The target is an acylphosphatase from Sophophora fruit flies, a type of enzyme that hydrolyzes acyl phosphates. The binder is a nanobody, numbered sequentially along its chain, as is the target.

Target sequence: MTSQETQTEGERRRVTLPSSTPDKGTPSKKGSEEPNRISNTEFQKRVTSDRSDEPVFSCQFEVFGIVQGVSFRMYTLRRAQKLGVRGWCKNTNENTVKGEIQAHRHSFESMRLWLKHTGSPTSRIDKCIFSETTELSEFTFTNFSIVVD

Starting nanobody: EVQLVESGGGLVQPGGSLRLSCAASGVTFSPDLMGWFRQAPGKGREFVATHDVFDGTDRTNYADSVKGRFTISRDNAGNSVYLQMNSLRAEDTAVYYCLFINYGAPPSSSSGYYWGQGTQVTVSS

A model of the two together, with the target as the first chain:
């Protein structure tokens, strides 16, 4: 069983984003550490139509500034839930918030705009780095969650 | 078909003011986010301001370079967004674009996320 059959229907679409510069970060994310990530075993066992013709866009992010101790992760979760964005976010030891987002086009673009320019009410965003955007045939997370180490 | 049309650009001296308007046509939904971006010659598109309605509240956000000088607003019908630009500087010279986002739009490659065609603002003595 493979999940690859849906990729043949669509061309990869260039995403129009408010940011003018493509983010080229390649944060290394290995394994299934996030509690809401669909495991490789569970993913491989799926044989039926969780698939959609609508592409899912994915990137990782890291937000710099005054973004810890200002409820940033909580507001990220609330907005992700409303927009249908899946993935995760967490505080780092470098005083940043990082994570991964997956969503259909308009929710994906809306979430990136918020992460880069709005943030939580008391936060100050100095910059936000996005990895290169990839296109997936389906979500690889079940929801959006806050990761605590 | 949703179309966003900016107007109000032009040539103005440093220290002057302009008011940009962006009117949406073909819209069947009130936009959740409306915003302004700009692109100077040879540069990438830069965030200017947004008005974001989410979860029953609204927030405005401004680029640091325009805080205190620019004010974003929208009309009561939600079909138009405005940018009042005061104390203009040469570095504000750019093509200004409006952005409209509808958070509730169906998932598709182009639904719910729209750019205008742009209006030129030139600040020169």
């Amino acid at each position: 069983m493979t999940s690859q059959e849906t990729q043949t229907e669509g061309e990869r679409r260039r995403v129009t984003l408010p940011s003018s510069t493509p983010d080229k970060g390649t944060p290394s994310k290995k394994g299934s550490e996030e509690p809401n990530r669909i495991s490789n075993t569970e993913f491989q066992k799926r044989v039926t139509s969780d698939r959609s013709d609508e592409p899912v866009f994915s990137c990782q992010f890291e937000v710099f500034g005054i973004v810890q101790g200002v409820s940033f992760r909580m507001y990220t979760l609330r907005r992700a839930q409303k927009l249908g964005v899946r993935g995760w976010c967490k505080n780092t030891n470098e005083n940043t918030v990082k994570g991964e987002i997956q969503a259909h086009r308009h929710s994906f673009e809306s979430m990136r705009l918020w992460l880069k320019h709005t943030g939580s009410p008391t936060s100050r965003i100095d910059k936000c780095i996005f990895s290169e955007t990839t296109e997936l045939s389906e979500f690889t997370f079940t929801n959006f969650s806050i990761v605590v180490d | 078909e949703v179309q966003l049309v900016e107007s109000g650009g032009g040539l103005v001296q440093p220290g002057g003011s302009l008011r940009l308007s962006c009117a949406a046509s073909g819209v069947t939904f009130s936009p959740d986010l409306m915003g302004w971006f700009r692109q100077a010659p040879g540069k990438g598109r830069e965030f200017v301001a947004t008005h974001d309605v989410f979860d029953g509240t609204d927030r405005t956000n401004y680029a640091d370079s325009v805080k205190g000088r620019f004010t974003i607003s929208r009309d009561n019908a939600g079909n138009s967004v405005y940018l009042q630009m005061n104390s203009l500087r040469a570095e504000d010279t750019a093509v200004y674009y409006c952005l409209f986002i509808n958070y509730g739009a169906p998932p598709s490659s182009s639904s719910g996320y729209y750019w205008g065609q742009g209006t030129q603002v030139t600040v020169s003595s």

The site spans a target helix bearing Arg78, Arg79, Lys82 and Leu83, a helical stretch from His106 to Thr118, and neighboring loops. The nanobody's CDR2 faces the arginines, its framework residues Phe37 and Phe47 meet target Leu113 and His117, and CDR3 reaches across both helices. Every structure and every effect on binding here is a computer prediction, not a measurement.

## Leucine and arginine in CDR3

What does Pro107→Leu/Tyr113→Arg do to the nanobody? It underperforms the starting design in silico by a wide margin. Pro107 originally rests against target His104, and Tyr113 against target Glu109. Arginine might seem a natural partner for that glutamate, but the variant has no reliable docking position, so no such pairing can be established.

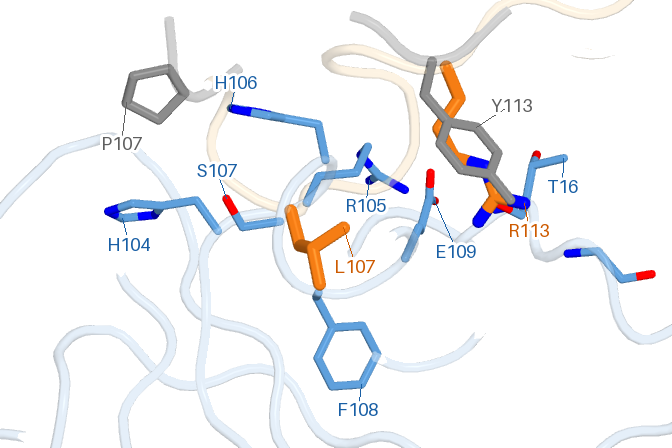
Pro107→Leu/Tyr113→Arg is overlaid on the earlier pose near target His104 and Glu109, with old side chains gray, new ones orange and target residues blue. Dashes in these pictures mark polar contacts in a single prediction; the description keeps to bonds found in a majority of the models.

## Positions 59 and 109

How does Arg59→Tyr/Ser109→Glu fare? It is computed to be strongly unfavorable. Arg59 in CDR2 hydrogen-bonds to the backbone of target Gly119 and lies against Pro121, while Ser109 in CDR3 grazes target Glu54. The new placement is uncertain. Losing arginine's hydrogen-bond donors could hurt, as could bringing two acids together.

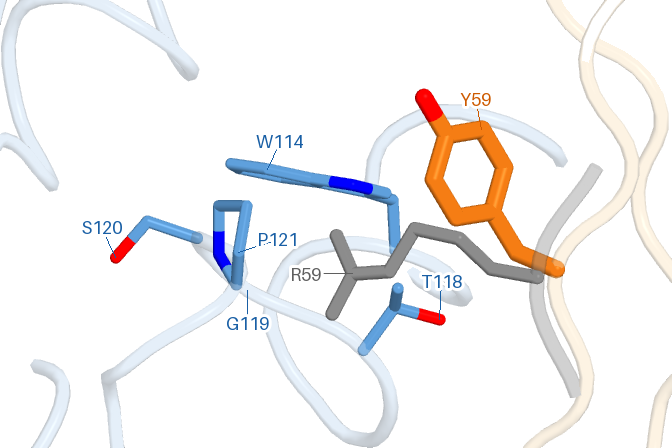
Arg59→Tyr is overlaid on the earlier pose beside target Gly119, Ser120 and Pro121.

## Polar side chains in CDR3

Does Pro106→Gln/Tyr113→His suit the site? This variant underperforms badly in silico. Pro106 only brushes target His106, but proline also restrains a loop's shape. Histidine offers target Glu109 a smaller, more polar ring than tyrosine. With no dependable model of the complex, neither replacement can be singled out.

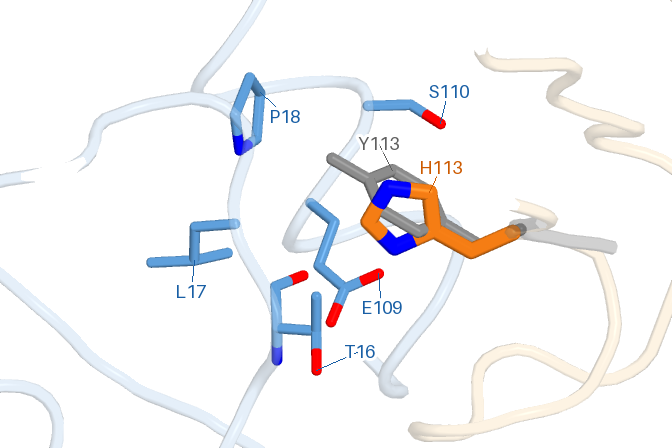
Tyr113→His is overlaid on the earlier pose near target Glu109 and Ser110.

## Branched side chains in two loops

What follows from Phe54→Ile/Pro107→Leu? The computed effect is very unfavorable. Phe54 in CDR2 lies against target Arg78, Arg79 and Lys82, whose long, positive side chains suit an aromatic face that isoleucine lacks. Leucine again displaces the proline beside target His104, and again the binder cannot be placed with confidence.

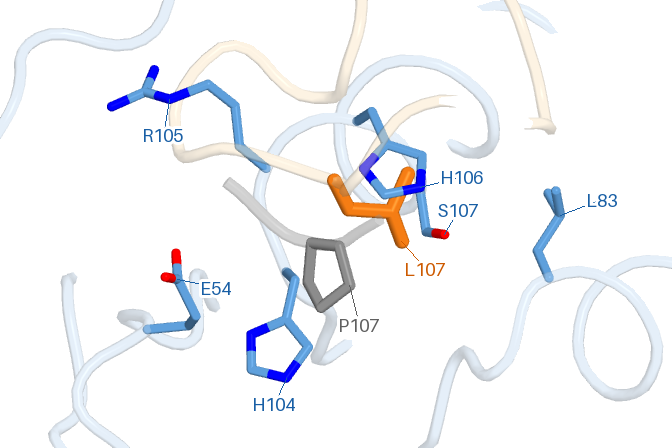
Pro107→Leu is overlaid on the earlier pose near target His104 and His106.

## Glycine and phenylalanine in CDR3

And Pro107→Gly/Tyr113→Phe? It outperforms the starting design in silico and becomes the best design so far. Gly107 gives up the contact with target His104, while Phe113 extends from target Glu109 to His106 and Leu113. The binder shifts, separating its Leu33 from target Leu113 and its Ile101 from target Ser110. A more flexible loop and a less polar ring may both help. Both replacements carry forward.

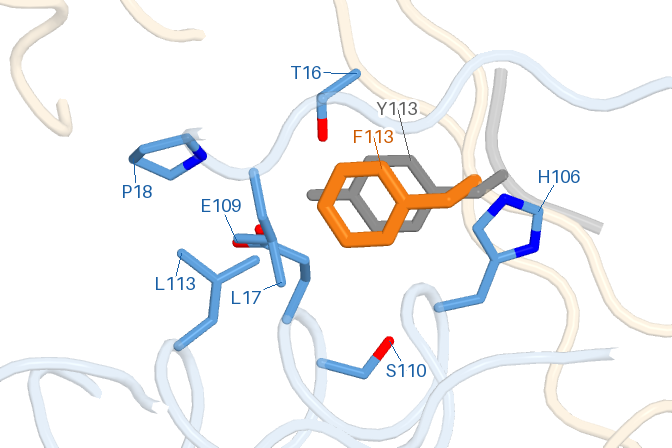
Tyr113→Phe is shown with target His106, Glu109 and Leu113.

## Positions 59 and 113

Where does Arg59→Trp/Phe113→Ser lead? It heavily underperforms the best design so far in silico. Arg59 now bonds to the backbone of target Gly119 and Ser120, which rigid tryptophan is unlikely to reproduce. Serine is probably too small to cover the surface under Phe113. No trustworthy pose emerges.

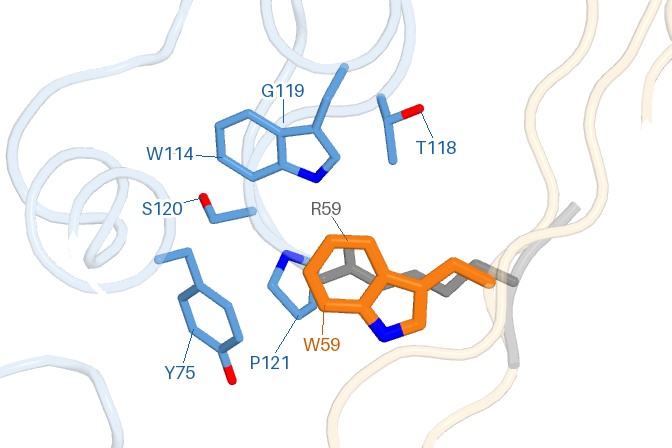
Arg59→Trp is shown near target Gly119, Ser120 and Pro121.

## Positions 103 and 107

What comes of Tyr103→Asn/Gly107→Ser in CDR3? The pair is computed to be unfavorable. Tyr103 hydrogen-bonds to target Arg79 and leans on Lys82 and Leu83. In a shifted pose, Asn103 keeps Leu83 and bonds to target Ser110, but loses both basic residues, suggesting that tyrosine's reach matters. Ser107 adds only glancing contact with target Glu54 and His104.

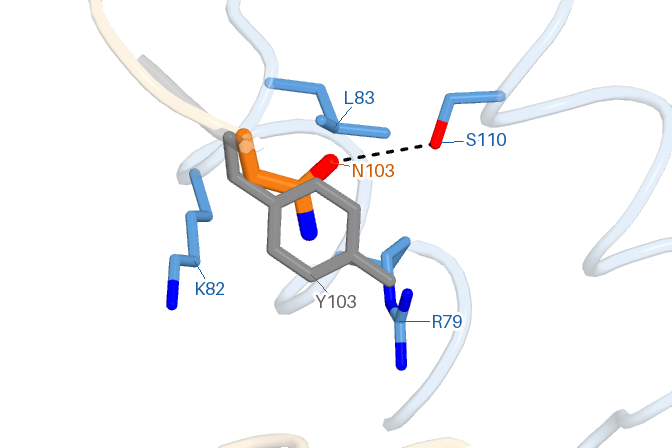
Tyr103→Asn is shown among target Arg79, Lys82, Leu83 and Ser110.

## A longer acid and a new base

How does the interface take Asp52→Glu/Gly104→Arg? The variant underperforms in silico. Glu52 in CDR2 preserves the salt bridge to target Arg79, but Arg104 in CDR3 puts positive charge near target Lys82, which glycine merely skimmed. As the binder moves, its Ile101 and Phe113 gain contact with target Ser110, while Tyr103 loses its bond to Arg79. That loss and charge repulsion are plausible costs.

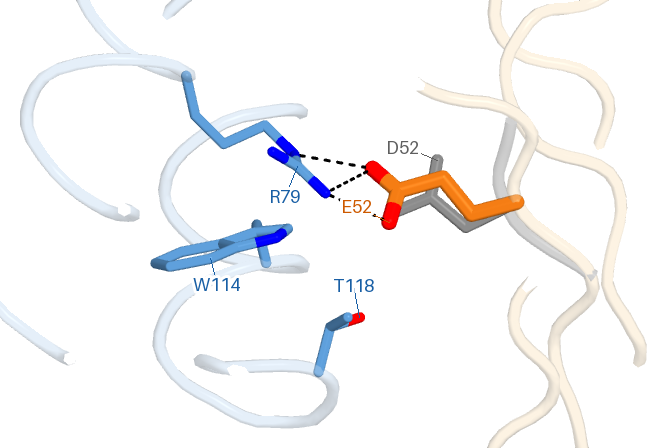
Asp52→Glu is shown near target Arg79, with the old binder overlaid on the new pose.

## Rings at 55 and 106

What is the effect of Asp55→Trp/Pro106→His? It is computed to be highly unfavorable. Asp55 in CDR2 has no stable contact in the best design so far, whereas Trp55 meets target Arg78 and Lys82. The binder's His106 keeps proline's contact with target Gly84. The pose moves, bringing Phe113 onto target Ser110 and taking Phe54 off Arg78, so tryptophan may be displacing a useful neighbor.

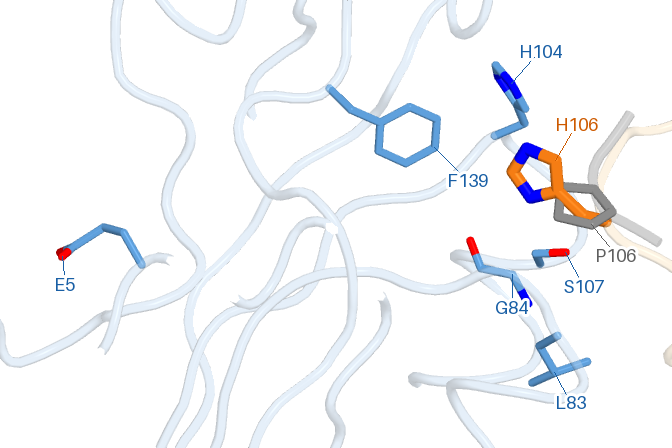
Pro106→His is shown near target Leu83, Gly84 and His104.

## Positions 104 and 111

How does Gly104→Arg/Ser111→Gly compare? It underperforms in silico. This time Arg104 has no persistent target contact, so repulsion from Lys82 cannot be a complete account of this position. Gly111 grazes target His106 as serine did, and the shifted binder gains a hydrogen bond from its Ser109 to target Glu54. These contacts do not explain the decline.

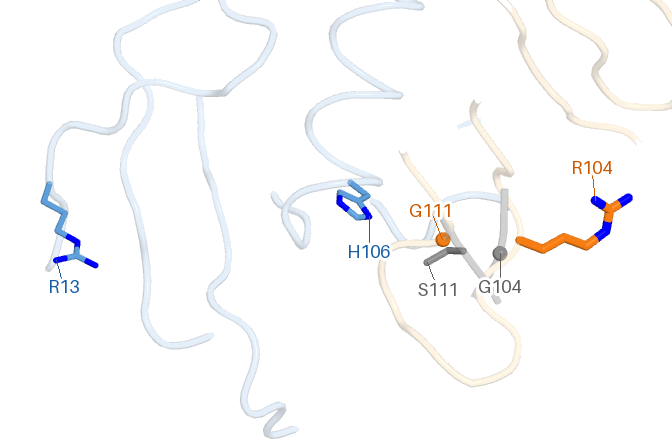
Gly104→Arg/Ser111→Gly is shown with target Arg13 and His106.

## Alanines in CDR3

What happens with Leu99→Ala/Gly104→Ala? The computed result is sharply unfavorable, and the binding position becomes uncertain. Leu99 and Gly104 make only faint contact, with target Leu113 and Lys82 respectively. Their role may be structural: leucine could support the loop's base, and glycine could permit a bend that other residues resist.

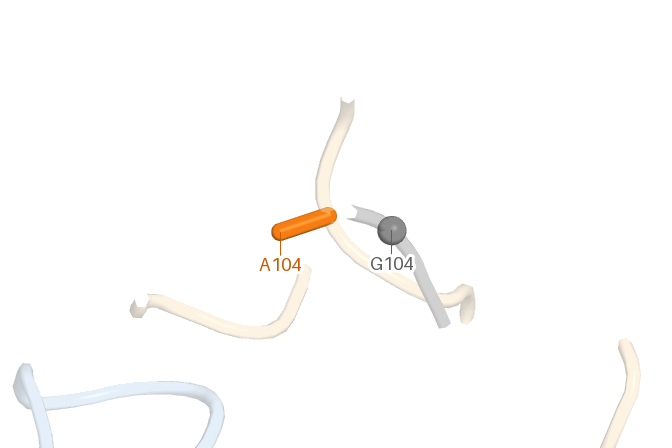
Gly104→Ala is overlaid on the earlier pose, with no target residue close enough to draw.

## Lysine and glutamine in CDR3

How about Gly107→Lys/Phe113→Gln? It underperforms severely in silico, without a convincing docked structure. Lysine adds bulk and charge where glycine had no lasting contact. Glutamine puts a polar amide where the ring met target His106, Glu109 and Leu113, possibly a poor match for that patch.

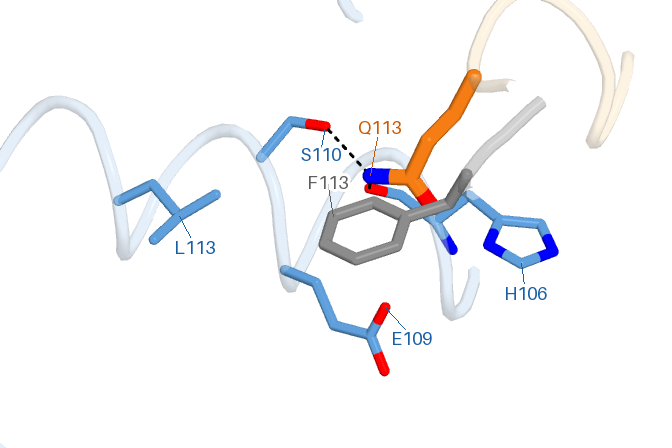
Phe113→Gln is shown beside target His106, Glu109 and Leu113.

## Aromatics at 111 and 113

Does Ser111→Phe/Phe113→Tyr change the picture? It performs about level with the best design so far in silico and is not kept. In an altered pose, Phe111 presses on target His106, which serine only brushed. Tyr113 retains target His106 and Glu109 but loses Leu113. The gain and loss may offset each other.

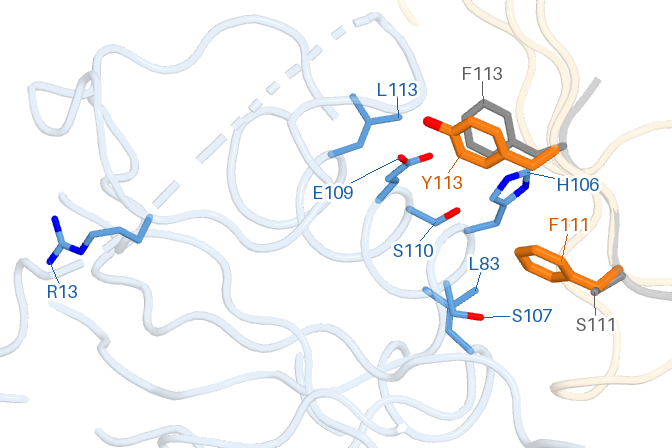
Ser111→Phe/Phe113→Tyr is shown with target His106, Glu109 and Leu113.

## Neighbors at 112 and 113

What does Gly112→Gln/Phe113→Leu bring? It is computed to be favorable and becomes the best design so far, with both replacements kept. Gln112, like glycine, only skims target His106. The binder's Leu113 holds target His106 and Glu109 but releases target Leu113.

The benefit may come from the accompanying shift in pose. The binder's Ile101 regains target Ser110, Pro106 meets target Lys82, and framework Asn61 trades contact with target Thr118 for a hydrogen bond to the backbone of His117.

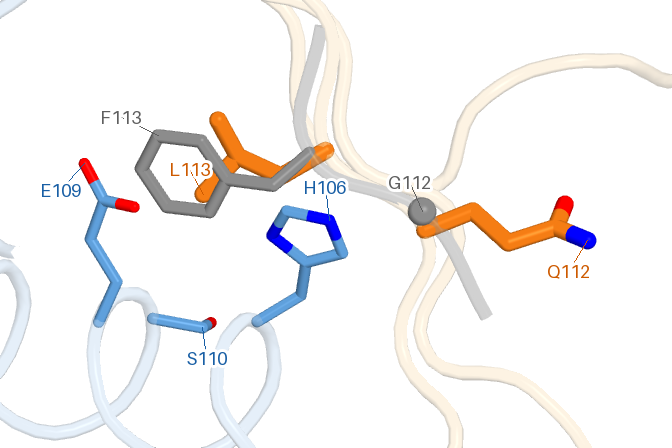
Gly112→Gln/Phe113→Leu is shown near target His106, Glu109 and Ser110, with the old binder overlaid on the new pose.

## Positions 55 and 111

Is Asp55→Pro/Ser111→Arg compatible with this arrangement? It underperforms by a large margin in silico. Asp55 now forms a salt bridge with target Arg78, which proline cannot make. Ser111 nestles against target His106 and Ser107, bonding to the latter through both backbone and side chain, and arginine may be too long for that fit. The variant's pose remains unresolved.

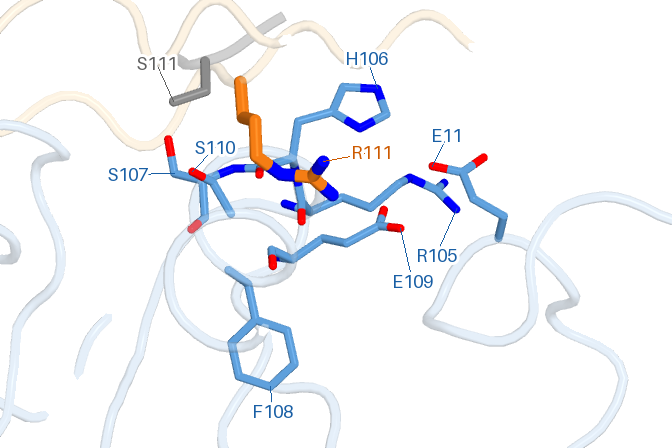
Ser111→Arg is overlaid on the earlier pose near target His106 and Ser107.

## The resulting design

The overall best design carries Pro107→Gly/Gly112→Gln/Tyr113→Leu. It far outperforms the starting nanobody in silico, and its interface is predicted with confidence.

Final nanobody: EVQLVESGGGLVQPGGSLRLSCAASGVTFSPDLMGWFRQAPGKGREFVATHDVFDGTDRTNYADSVKGRFTISRDNAGNSVYLQMNSLRAEDTAVYYCLFINYGAPGSSSSQLYWGQGTQVTVSS

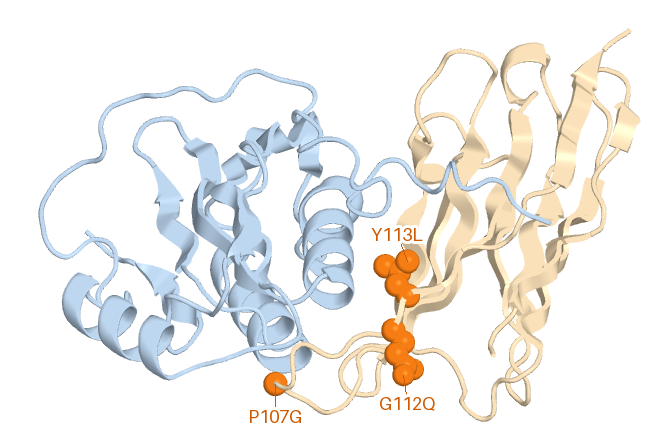
The whole final complex shows the target in pale blue, the binder in pale orange and the side chains that differ from the start as orange spheres.

Every variant pairs replacements, so preferences at single positions are inferences. Against the target's basic helix, the predictions favor acids and aromatics: the binder's Asp52 and Asp55 pair with Arg79 and Arg78, Phe54 covers those arginines and Lys82, and Tyr103 bonds to Arg79 while touching Leu83. Farther along the site, the binder's Phe37 and Phe47 cover target His117, Phe37 also meets target Leu113, and Arg59 and Asn61 supply hydrogen bonds to the target backbone from His117 to Ser120.

In CDR3, the predictions favor keeping Gly104 and Pro106 and placing glycine at 107, where its backbone bonds to those of target Gln81 and Lys82. Small polar residues fit at 109 to 111, with Ser109 bonding to the backbone of target Leu83 and His104, and Ser110 and Ser111 to target Ser107. Position 113 appears to want a sizable hydrophobic side chain, such as leucine or phenylalanine, against target His106 and Glu109.

The computed outcomes argue against aromatics in place of Arg59, any added side chain at 104, bulky residues at 107, and arginine, histidine, serine or glutamine at 113.